# Designing a minibinder for a Promicromonospora DNA glycosylase

The binder covers a patch of short helices and loops on a DNA-3-methyladenine glycosylase 2 family protein from Promicromonospora. Acidic side chains lie there among aromatic and small nonpolar ones. All structures and changes in binding come from computation, with none measured in the laboratory.

Target sequence (possibly one domain of the protein): MSDAPAVTPTPTWGEVFPWFREVMAEDDAWYVGQVDSKTDIGIARLADAAVTRLKSLPVGRLFPAVRRVERLDELTWPKHRLLNALHRGGCFTGDDLSYMVIAEMLSWESVGPVIVKQILEVVALEEIRASTTR

Starting binder, 85 residues: MLDELYEKFSRFVEVYEEMRDSPDFREKYEEFRRLKKEVIEAILEALEGSEDDPDALNRIFEILGELVRYAEENRQEKQRREREQ

Predicted starting complex, target first:
């Protein structure tokens, strides 16, 4: 039996996002298995849970690493529309975004659950990146 | 516990009302943003301290809902003033 070489094991979704395990345990134990995977489906489900189940909380409560991002344009946005929505909402830094209540973002003009979920997927990837670089 | 939250929220509302009525909206906007962050921190602290008190939790979420309404009203007012010059 041998351990992995000097590379530190990547944490599971449940280790990076403890709140996600609690939310899934309330509704369906099946999702706990998805929390422990590093698939795009896991990221999408985590972002969906934040929007649908935890929208009364600020982004930084669920994704604390975002506060350390100096400018949001440093993140990789799959669509310019996502960053533009953040800028219109007054979020230019990670600190701005970390204090934004998710429900507040849903109230922005032309911003619905799909746009907010996509924003949170980018933020979740940053949280995972931050947790794996220690 | 809720006393600190109520105090910070009351000050946040005062600054919002001063800013709404002020010709110098931009100077007050940064103070409004700072106070919003302070209220959010107080909400998170109050949630931790009230986890087994449903009435306190309901009051905390009511304040959070009010904060969201004020923040959206303020964003709309900022955009309106920027258009008017």
């Amino acid at each position: 039996m041998s351990d992995a070489p000097a590379v530190t094991p990547t944490p599971t979704w449940g280790e990076v996002f403890p709140w996600f395990r609690e939310v899934m345990a309330e509704d369906d134990a099946w999702y706990v298995g998805q929390v422990d995977s590093k698939t795009d489906i896991g990221i999408a489900r985590l972002a969906d849970a934040a929007v649908t189940r935890l929208k009364s909380l600020p982004v930084g409560r669920l994704f604390p690493a975002v506060r350390r991002v100096e400018r949001l344009d440093e993140l990789t946005w799959p669509k310019h529309r996502l960053l533009n929505a953040l800028h219109r909402g007054g979020c230019f830094t990670g600190d701005d975004l970390s204090y934004m209540v998710i429900a507040e973002m849903l109230s922005w003009e032309s911003v619905g659950p799909v746009i907010v979920k996509q924003i949170l997927e980018v933020v979740a990837l940053e949280e995972i990146r931050a947790s794996t670089t220690r | 516990m809720l006393d600190e939250l109520y105090e910070k929220f009351s000050r946040f509302v005062e600054v919002y009302e001063e800013m709404r009525d002020s010709p110098d909206f931009r100077e007050k906007y940064e103070e409004f943003r700072r106070l919003k962050k302070e209220v959010i921190e107080a909400i998170l602290e109050a949630l931790e301290g009230s986890e087994d008190d449903p009435d306190a939790l309901n009051r905390i979420f009511e304040i959070l809902g009010e904060l969201v309404r004020y923040a959206e009203e303020n964003r709309q007012e900022k955009q309106r003033r920027e258009r008017e010059q």

The binder meets this surface with its second and third helices. Each mutant carries substitutions in the binder and is compared with the best design so far.

## 1. E41D

Q: What does E41D, in helix 2, do?

A: It makes a far better predicted binder and is carried forward. Like the glutamate, Asp41 hydrogen-bonds to target Tyr99 and packs against it, so the contacts alone do not explain the gain. The shorter acid may hold the same arrangement with less freedom to move.

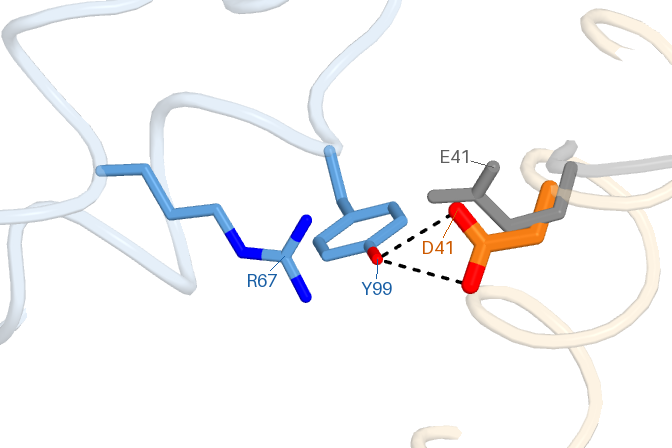
E41D near target Arg67 and Tyr99, with the old side chain gray, the new one orange and target residues blue. These views use one predicted model apiece and draw its polar contacts as dashes; only those that persist from model to model count as bonds in the text.

## 2. K37F and F61W

Q: How does a mutant with K37F in helix 2 and F61W in helix 3 fare?

A: It is a much poorer predicted binder, with no reliable placement on the target. Lys37 forms salt bridges with target Asp95 and Asp96, which phenylalanine cannot do. Tryptophan adds bulk where Phe61 meets target Ser56 and Leu57. Either could be responsible.

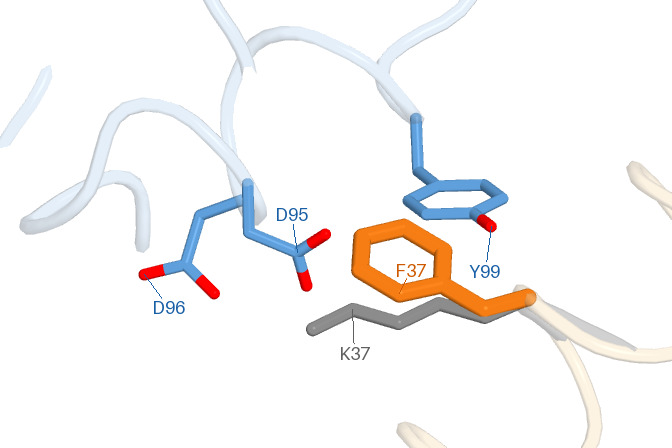
K37F, overlaid on the earlier pose, with target Asp95, Asp96 and Tyr99.

## 3. L47K and A71Y

Q: What follows from pairing L47K in helix 2 with A71Y in helix 3?

A: The result is a far poorer predicted binder, and its position is uncertain. Leu47 only grazes target Leu57, as Ala71 does target Glu104. Even such marginal sites may lack room for a charge or a large ring.

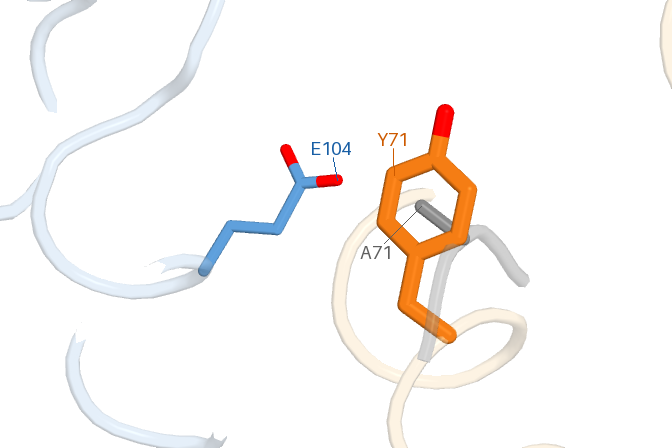
A71Y, overlaid on the earlier pose, with target Glu104.

## 4. F25Y

Q: Does F25Y, in helix 2, matter?

A: Predicted binding stays about level, so Phe25 remains. Neither ring makes lasting contact with the target, leaving the added hydroxyl no evident partner there.

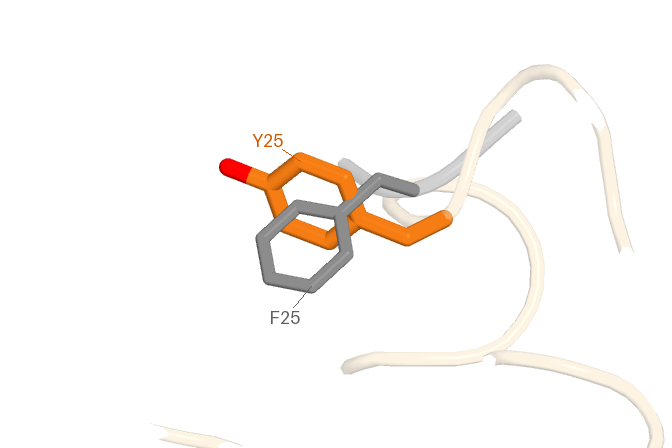
F25Y, with no target residue close enough to draw.

## 5. K36R and K37R

Q: What happens with K36R and K37R together in helix 2?

A: This mutant is a much poorer predicted binder. Yet Arg36 keeps the salt bridge to target Glu104 and adds a hydrogen bond to the target's Tyr99 backbone, while Arg37 still reaches target Asp95, Asp96 and Tyr99. These contacts leave the loss unexplained, but preserving charge is evidently not enough.

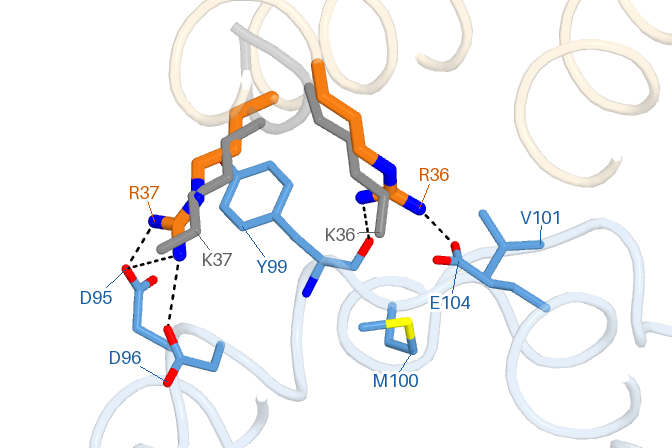
K36R and K37R with target Asp95, Asp96, Tyr99, Met100, Val101 and Glu104.

## 6. V68N

Q: What is the effect of V68N in helix 3?

A: A far poorer predicted binder results, without a dependable bound arrangement. Val68 packs against target Val101 and Glu104. A polar amide here probably gives up water without gaining good hydrogen bonds in return.

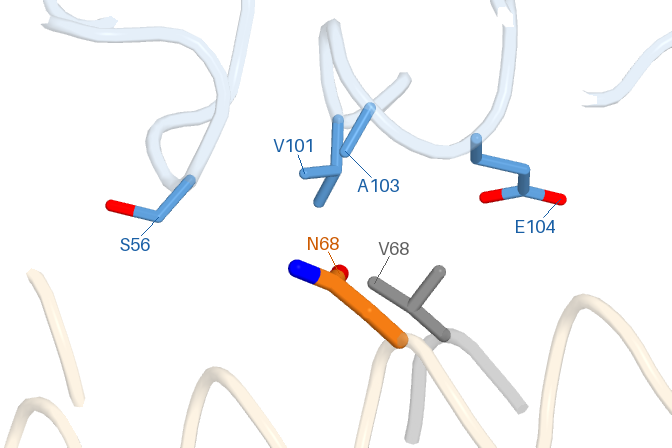
V68N with target Ser56, Val101, Ala103 and Glu104.

## 7. L64Y

Q: How does L64Y, in helix 3, compare?

A: It is a much poorer predicted binder and cannot be placed with confidence. Leu64 rests against target Ser56, and a rigid tyrosine ring may be too large for that space.

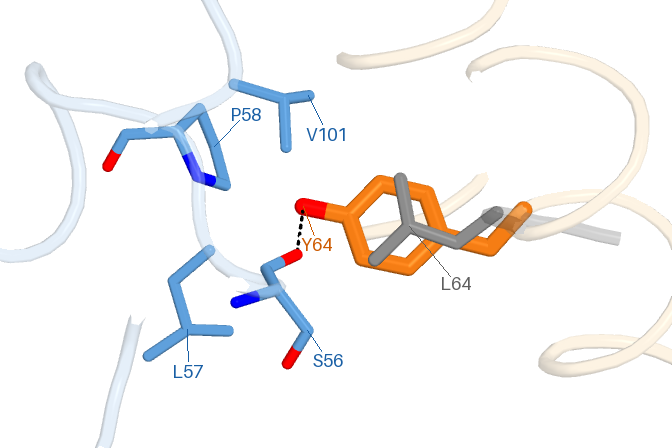
L64Y with target Ser56, Leu57, Pro58 and Val101.

## 8. K36I and E72P

Q: What comes of K36I in helix 2 with E72P in helix 3?

A: Together they give a far poorer predicted binder whose placement is unresolved. Isoleucine cannot replace the salt bridge from Lys36 to target Glu104. Proline may distort the helix where Glu72 touches target Ser107. Their effects cannot be separated.

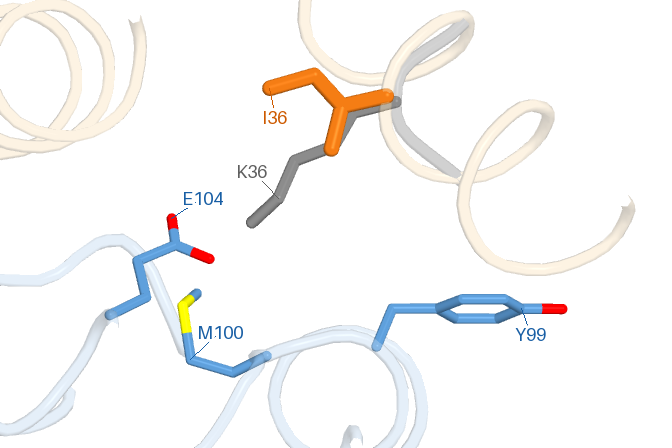
K36I, overlaid on the earlier pose, with target Tyr99, Met100 and Glu104.

## 9. D41V

Q: What does D41V do in helix 2?

A: The mutant is a much poorer predicted binder, with no trustworthy pose. Valine's side chain cannot make the hydrogen bond that Asp41 forms with target Tyr99, which suggests that this bond matters.

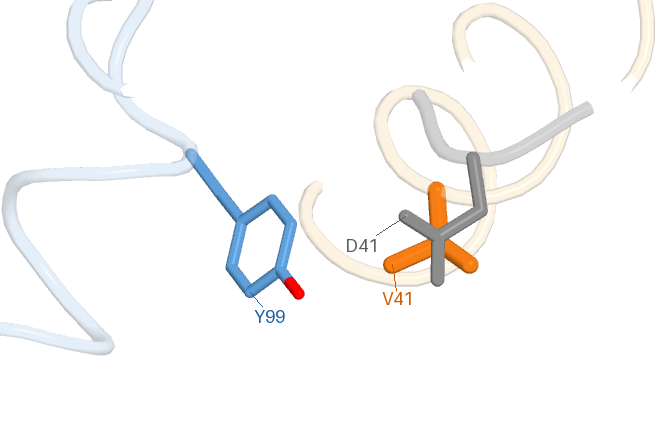
D41V with target Tyr99.

## 10. E30R

Q: Does the charge reversal E30R, in helix 2, change anything?

A: The mutant is about as good a predicted binder as before, and Glu30 stays. Neither side chain steadily touches the target, which probably explains the indifference to charge.

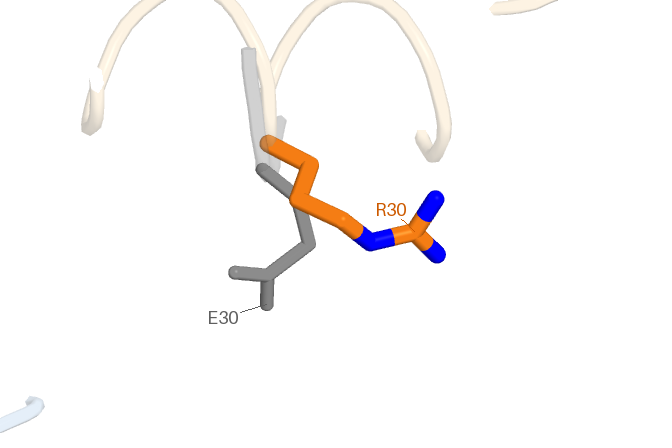
E30R, with no target residue close enough to draw.

## 11. K37F and R75I

Q: How does K37F fare alongside R75I in helix 3?

A: This is a far poorer predicted binder, with an uncertain pose. Phenylalanine cannot form Lys37's salt bridges. Isoleucine replaces Arg75, which packs against target Trp108 and hydrogen-bonds to the target's Ser107 backbone. K37F is shared with mutant 2, making it a suspect, though it is not tested alone.

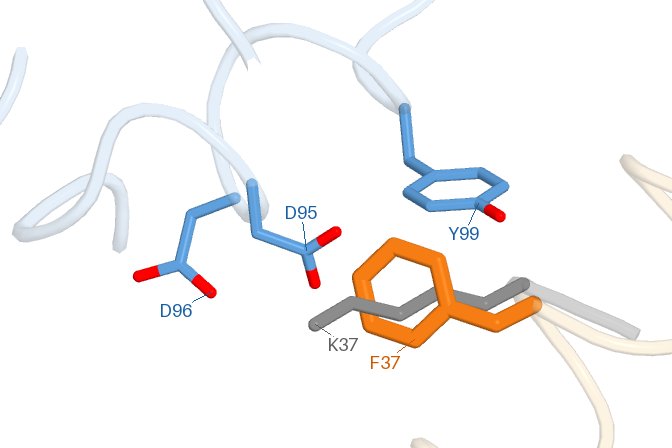
K37F, overlaid on the earlier pose, with target Asp95, Asp96 and Tyr99.

## 12. K37T and R75A

Q: What about K37T and R75A at the same positions?

A: They make a poorer predicted binder. Thr37 still packs against target Tyr99 but loses both salt bridges, while Ala75 loses the hydrogen bond and hardly reaches target Trp108. Binder Gln79 gains contact with target Glu109, but binder Phe61 and Val68 lose contact with target Ser56 and Glu104, respectively. Both substitutions may contribute.

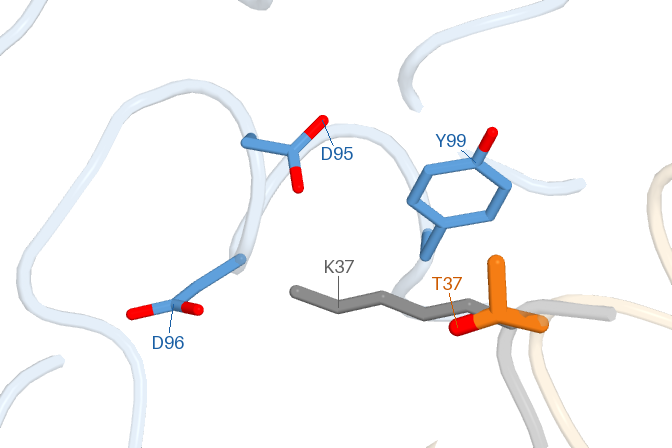
K37T with target Asp95, Asp96 and Tyr99.

## 13. L64T and Q79H

Q: What do L64T and Q79H, both in helix 3, bring?

A: The pair yields a better predicted binder and is carried forward. Thr64 packs against target Val101, whereas leucine met target Ser56. Position 79 trades a faint touch on target Glu109 for one on target Arg88. A compact residue at 64 may fit more easily, but neither substitution can be credited alone.

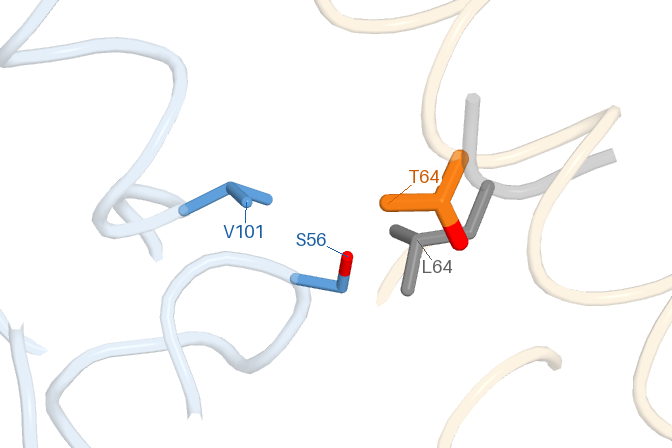
L64T with target Ser56 and Val101.

## 14. R75L

Q: What happens with R75L in helix 3?

A: The mutant is a better predicted binder and becomes the best design so far. Leu75 keeps arginine's packing against target Trp108 and also meets target Gly89. A nonpolar side chain of this shape plausibly covers both well, without a charge to bury.

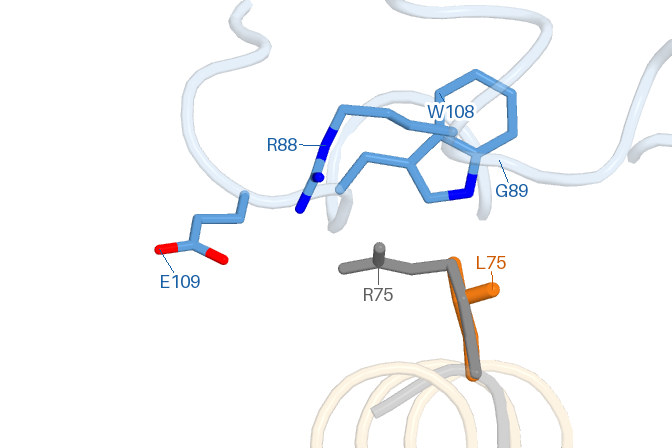
R75L with target Arg88, Gly89, Trp108 and Glu109.

## 15. V68Y

Q: How does V68Y, in helix 3, turn out?

A: It gives a much poorer predicted binder. Tyr68 holds no lasting contact where valine packed against target Val101 and Glu104. Binder Lys36, Leu44 and Ala71 also lose contacts with the target's Tyr99 backbone, Arg61 and Glu104, respectively. The ring may wedge the surfaces apart.

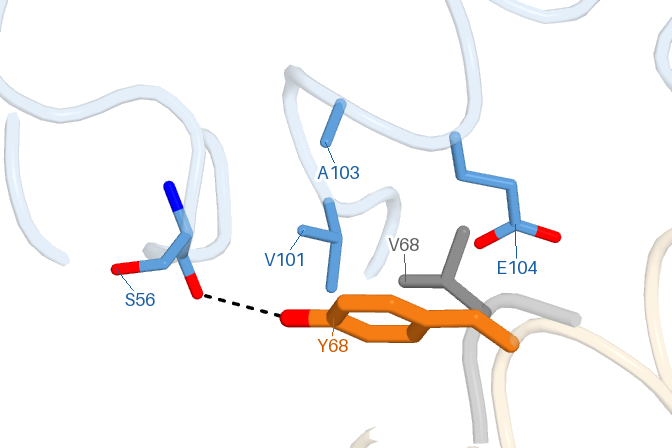
V68Y with target Ser56, Val101, Ala103 and Glu104.

## 16. D41N and L75R

Q: What results from D41N in helix 2 with L75R in helix 3?

A: The combination is a far poorer predicted binder. Asn41 retains the hydrogen bond and packing with target Tyr99. Arg75 keeps target Trp108 but loses target Gly89, and binder Thr64 parts from target Val101. Undoing R75L probably accounts for some of the loss, and removing the charge at 41 may add to it.

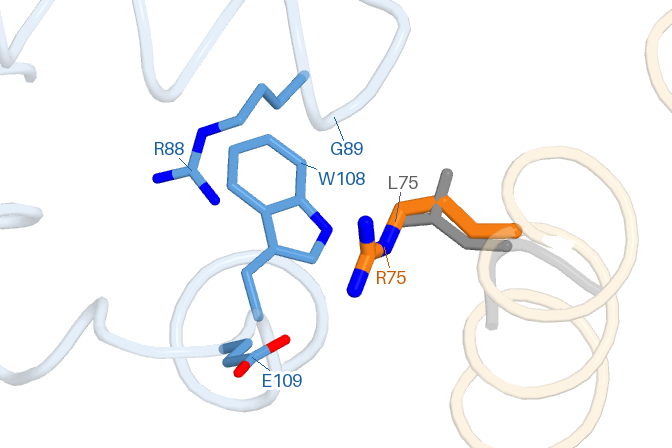
L75R with target Arg88, Gly89, Trp108 and Glu109.

## 17. I40W

Q: What is the effect of I40W in helix 2?

A: A much poorer predicted binder emerges, with no clear seat on the target. Ile40 fits against target Pro58 and Tyr99, where tryptophan probably finds too little room.

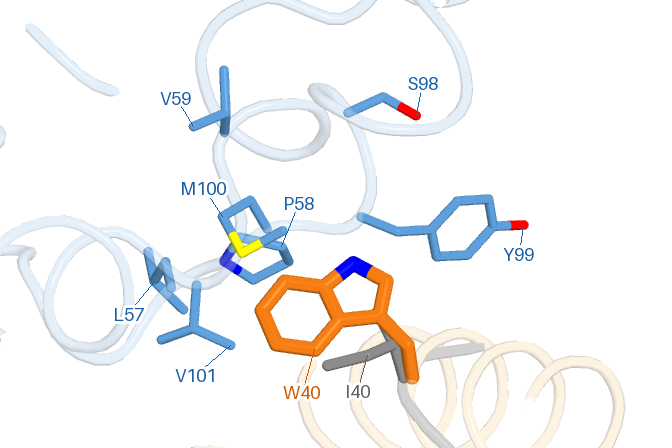
I40W, overlaid on the earlier pose, with target Leu57, Pro58, Val59, Ser98, Tyr99, Met100 and Val101.

## 18. E62Q and E72K

Q: How do E62Q and E72K, both in helix 3, compare?

A: They leave predicted binding essentially unchanged and are not kept. Position 62 has no steady target contact in either form. Lys72 packs against target Ser107 as glutamate does, suggesting that this contact depends little on charge.

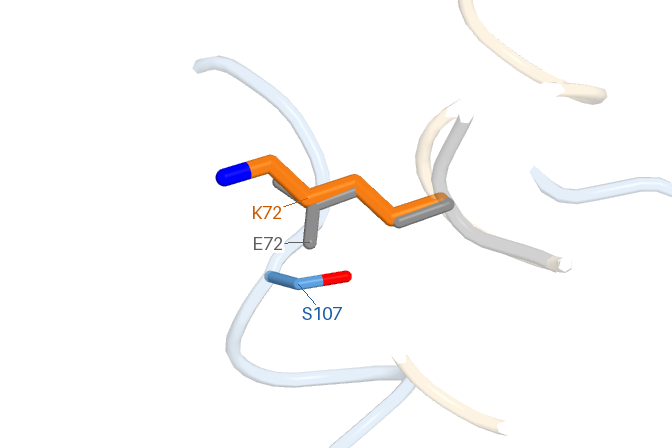
E72K with target Ser107.

## 19. R33I

Q: What does R33I do in helix 2?

A: The mutant is neither a clearly better nor a clearly poorer predicted binder, so Arg33 stays. Isoleucine gives up a salt bridge to target Asp96 and a hydrogen bond to the target's Gly90 backbone, with no lasting replacement. Those contacts apparently add little overall.

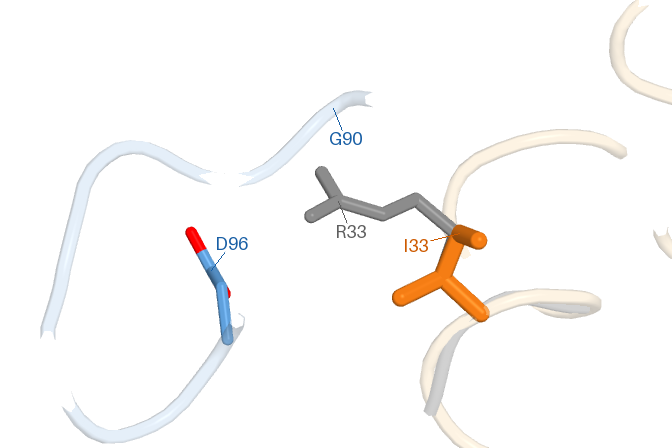
R33I with target Gly90 and Asp96.

## What this target wants from a binder

The best design overall is mutant 14, carrying E41D, L64T, R75L and Q79H. It is a far better predicted binder than the start, and its interface is confidently modelled. In this final model, binder His79 also packs against target Arg88 and hydrogen-bonds to its backbone.

Final sequence: MLDELYEKFSRFVEVYEEMRDSPDFREKYEEFRRLKKEVIDAILEALEGSEDDPDALNRIFEITGELVRYAEENLQEKHRREREQ

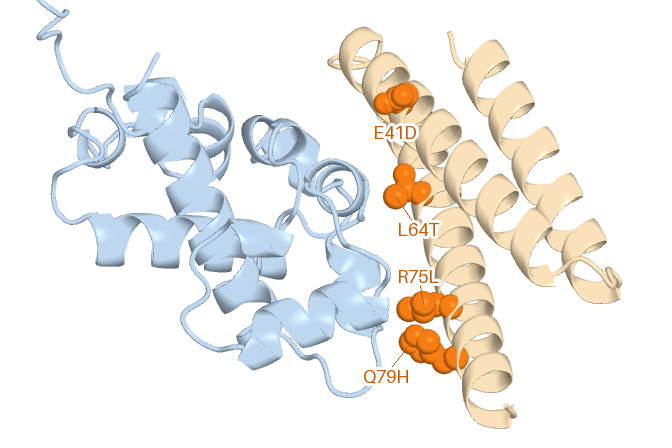
The final complex, with the target pale blue, the binder pale orange and side chains that differ from the start as orange spheres.

On binder helix 2, the predictions favor aspartate at 41 to hydrogen-bond with target Tyr99, and isoleucine at 40 against target Pro58 and Tyr99. They also favor lysines at 36 and 37, facing target Glu104 and the Asp95 and Asp96 pair, although each lysine is only ever replaced alongside another substitution.

On binder helix 3, they favor a small nonpolar valine at 68 against target Val101, and leucine at 75 against target Gly89 and Trp108. Threonine at 64 and histidine at 79 are supported as a pair.

Binder positions 25, 30, 33 and 62 tolerate the substitutions tried, and 72 accepts lysine. The predictions argue against large aromatic rings at 40, 64 and 68, asparagine at 68, valine at 41, and exchanging both interface lysines for arginines.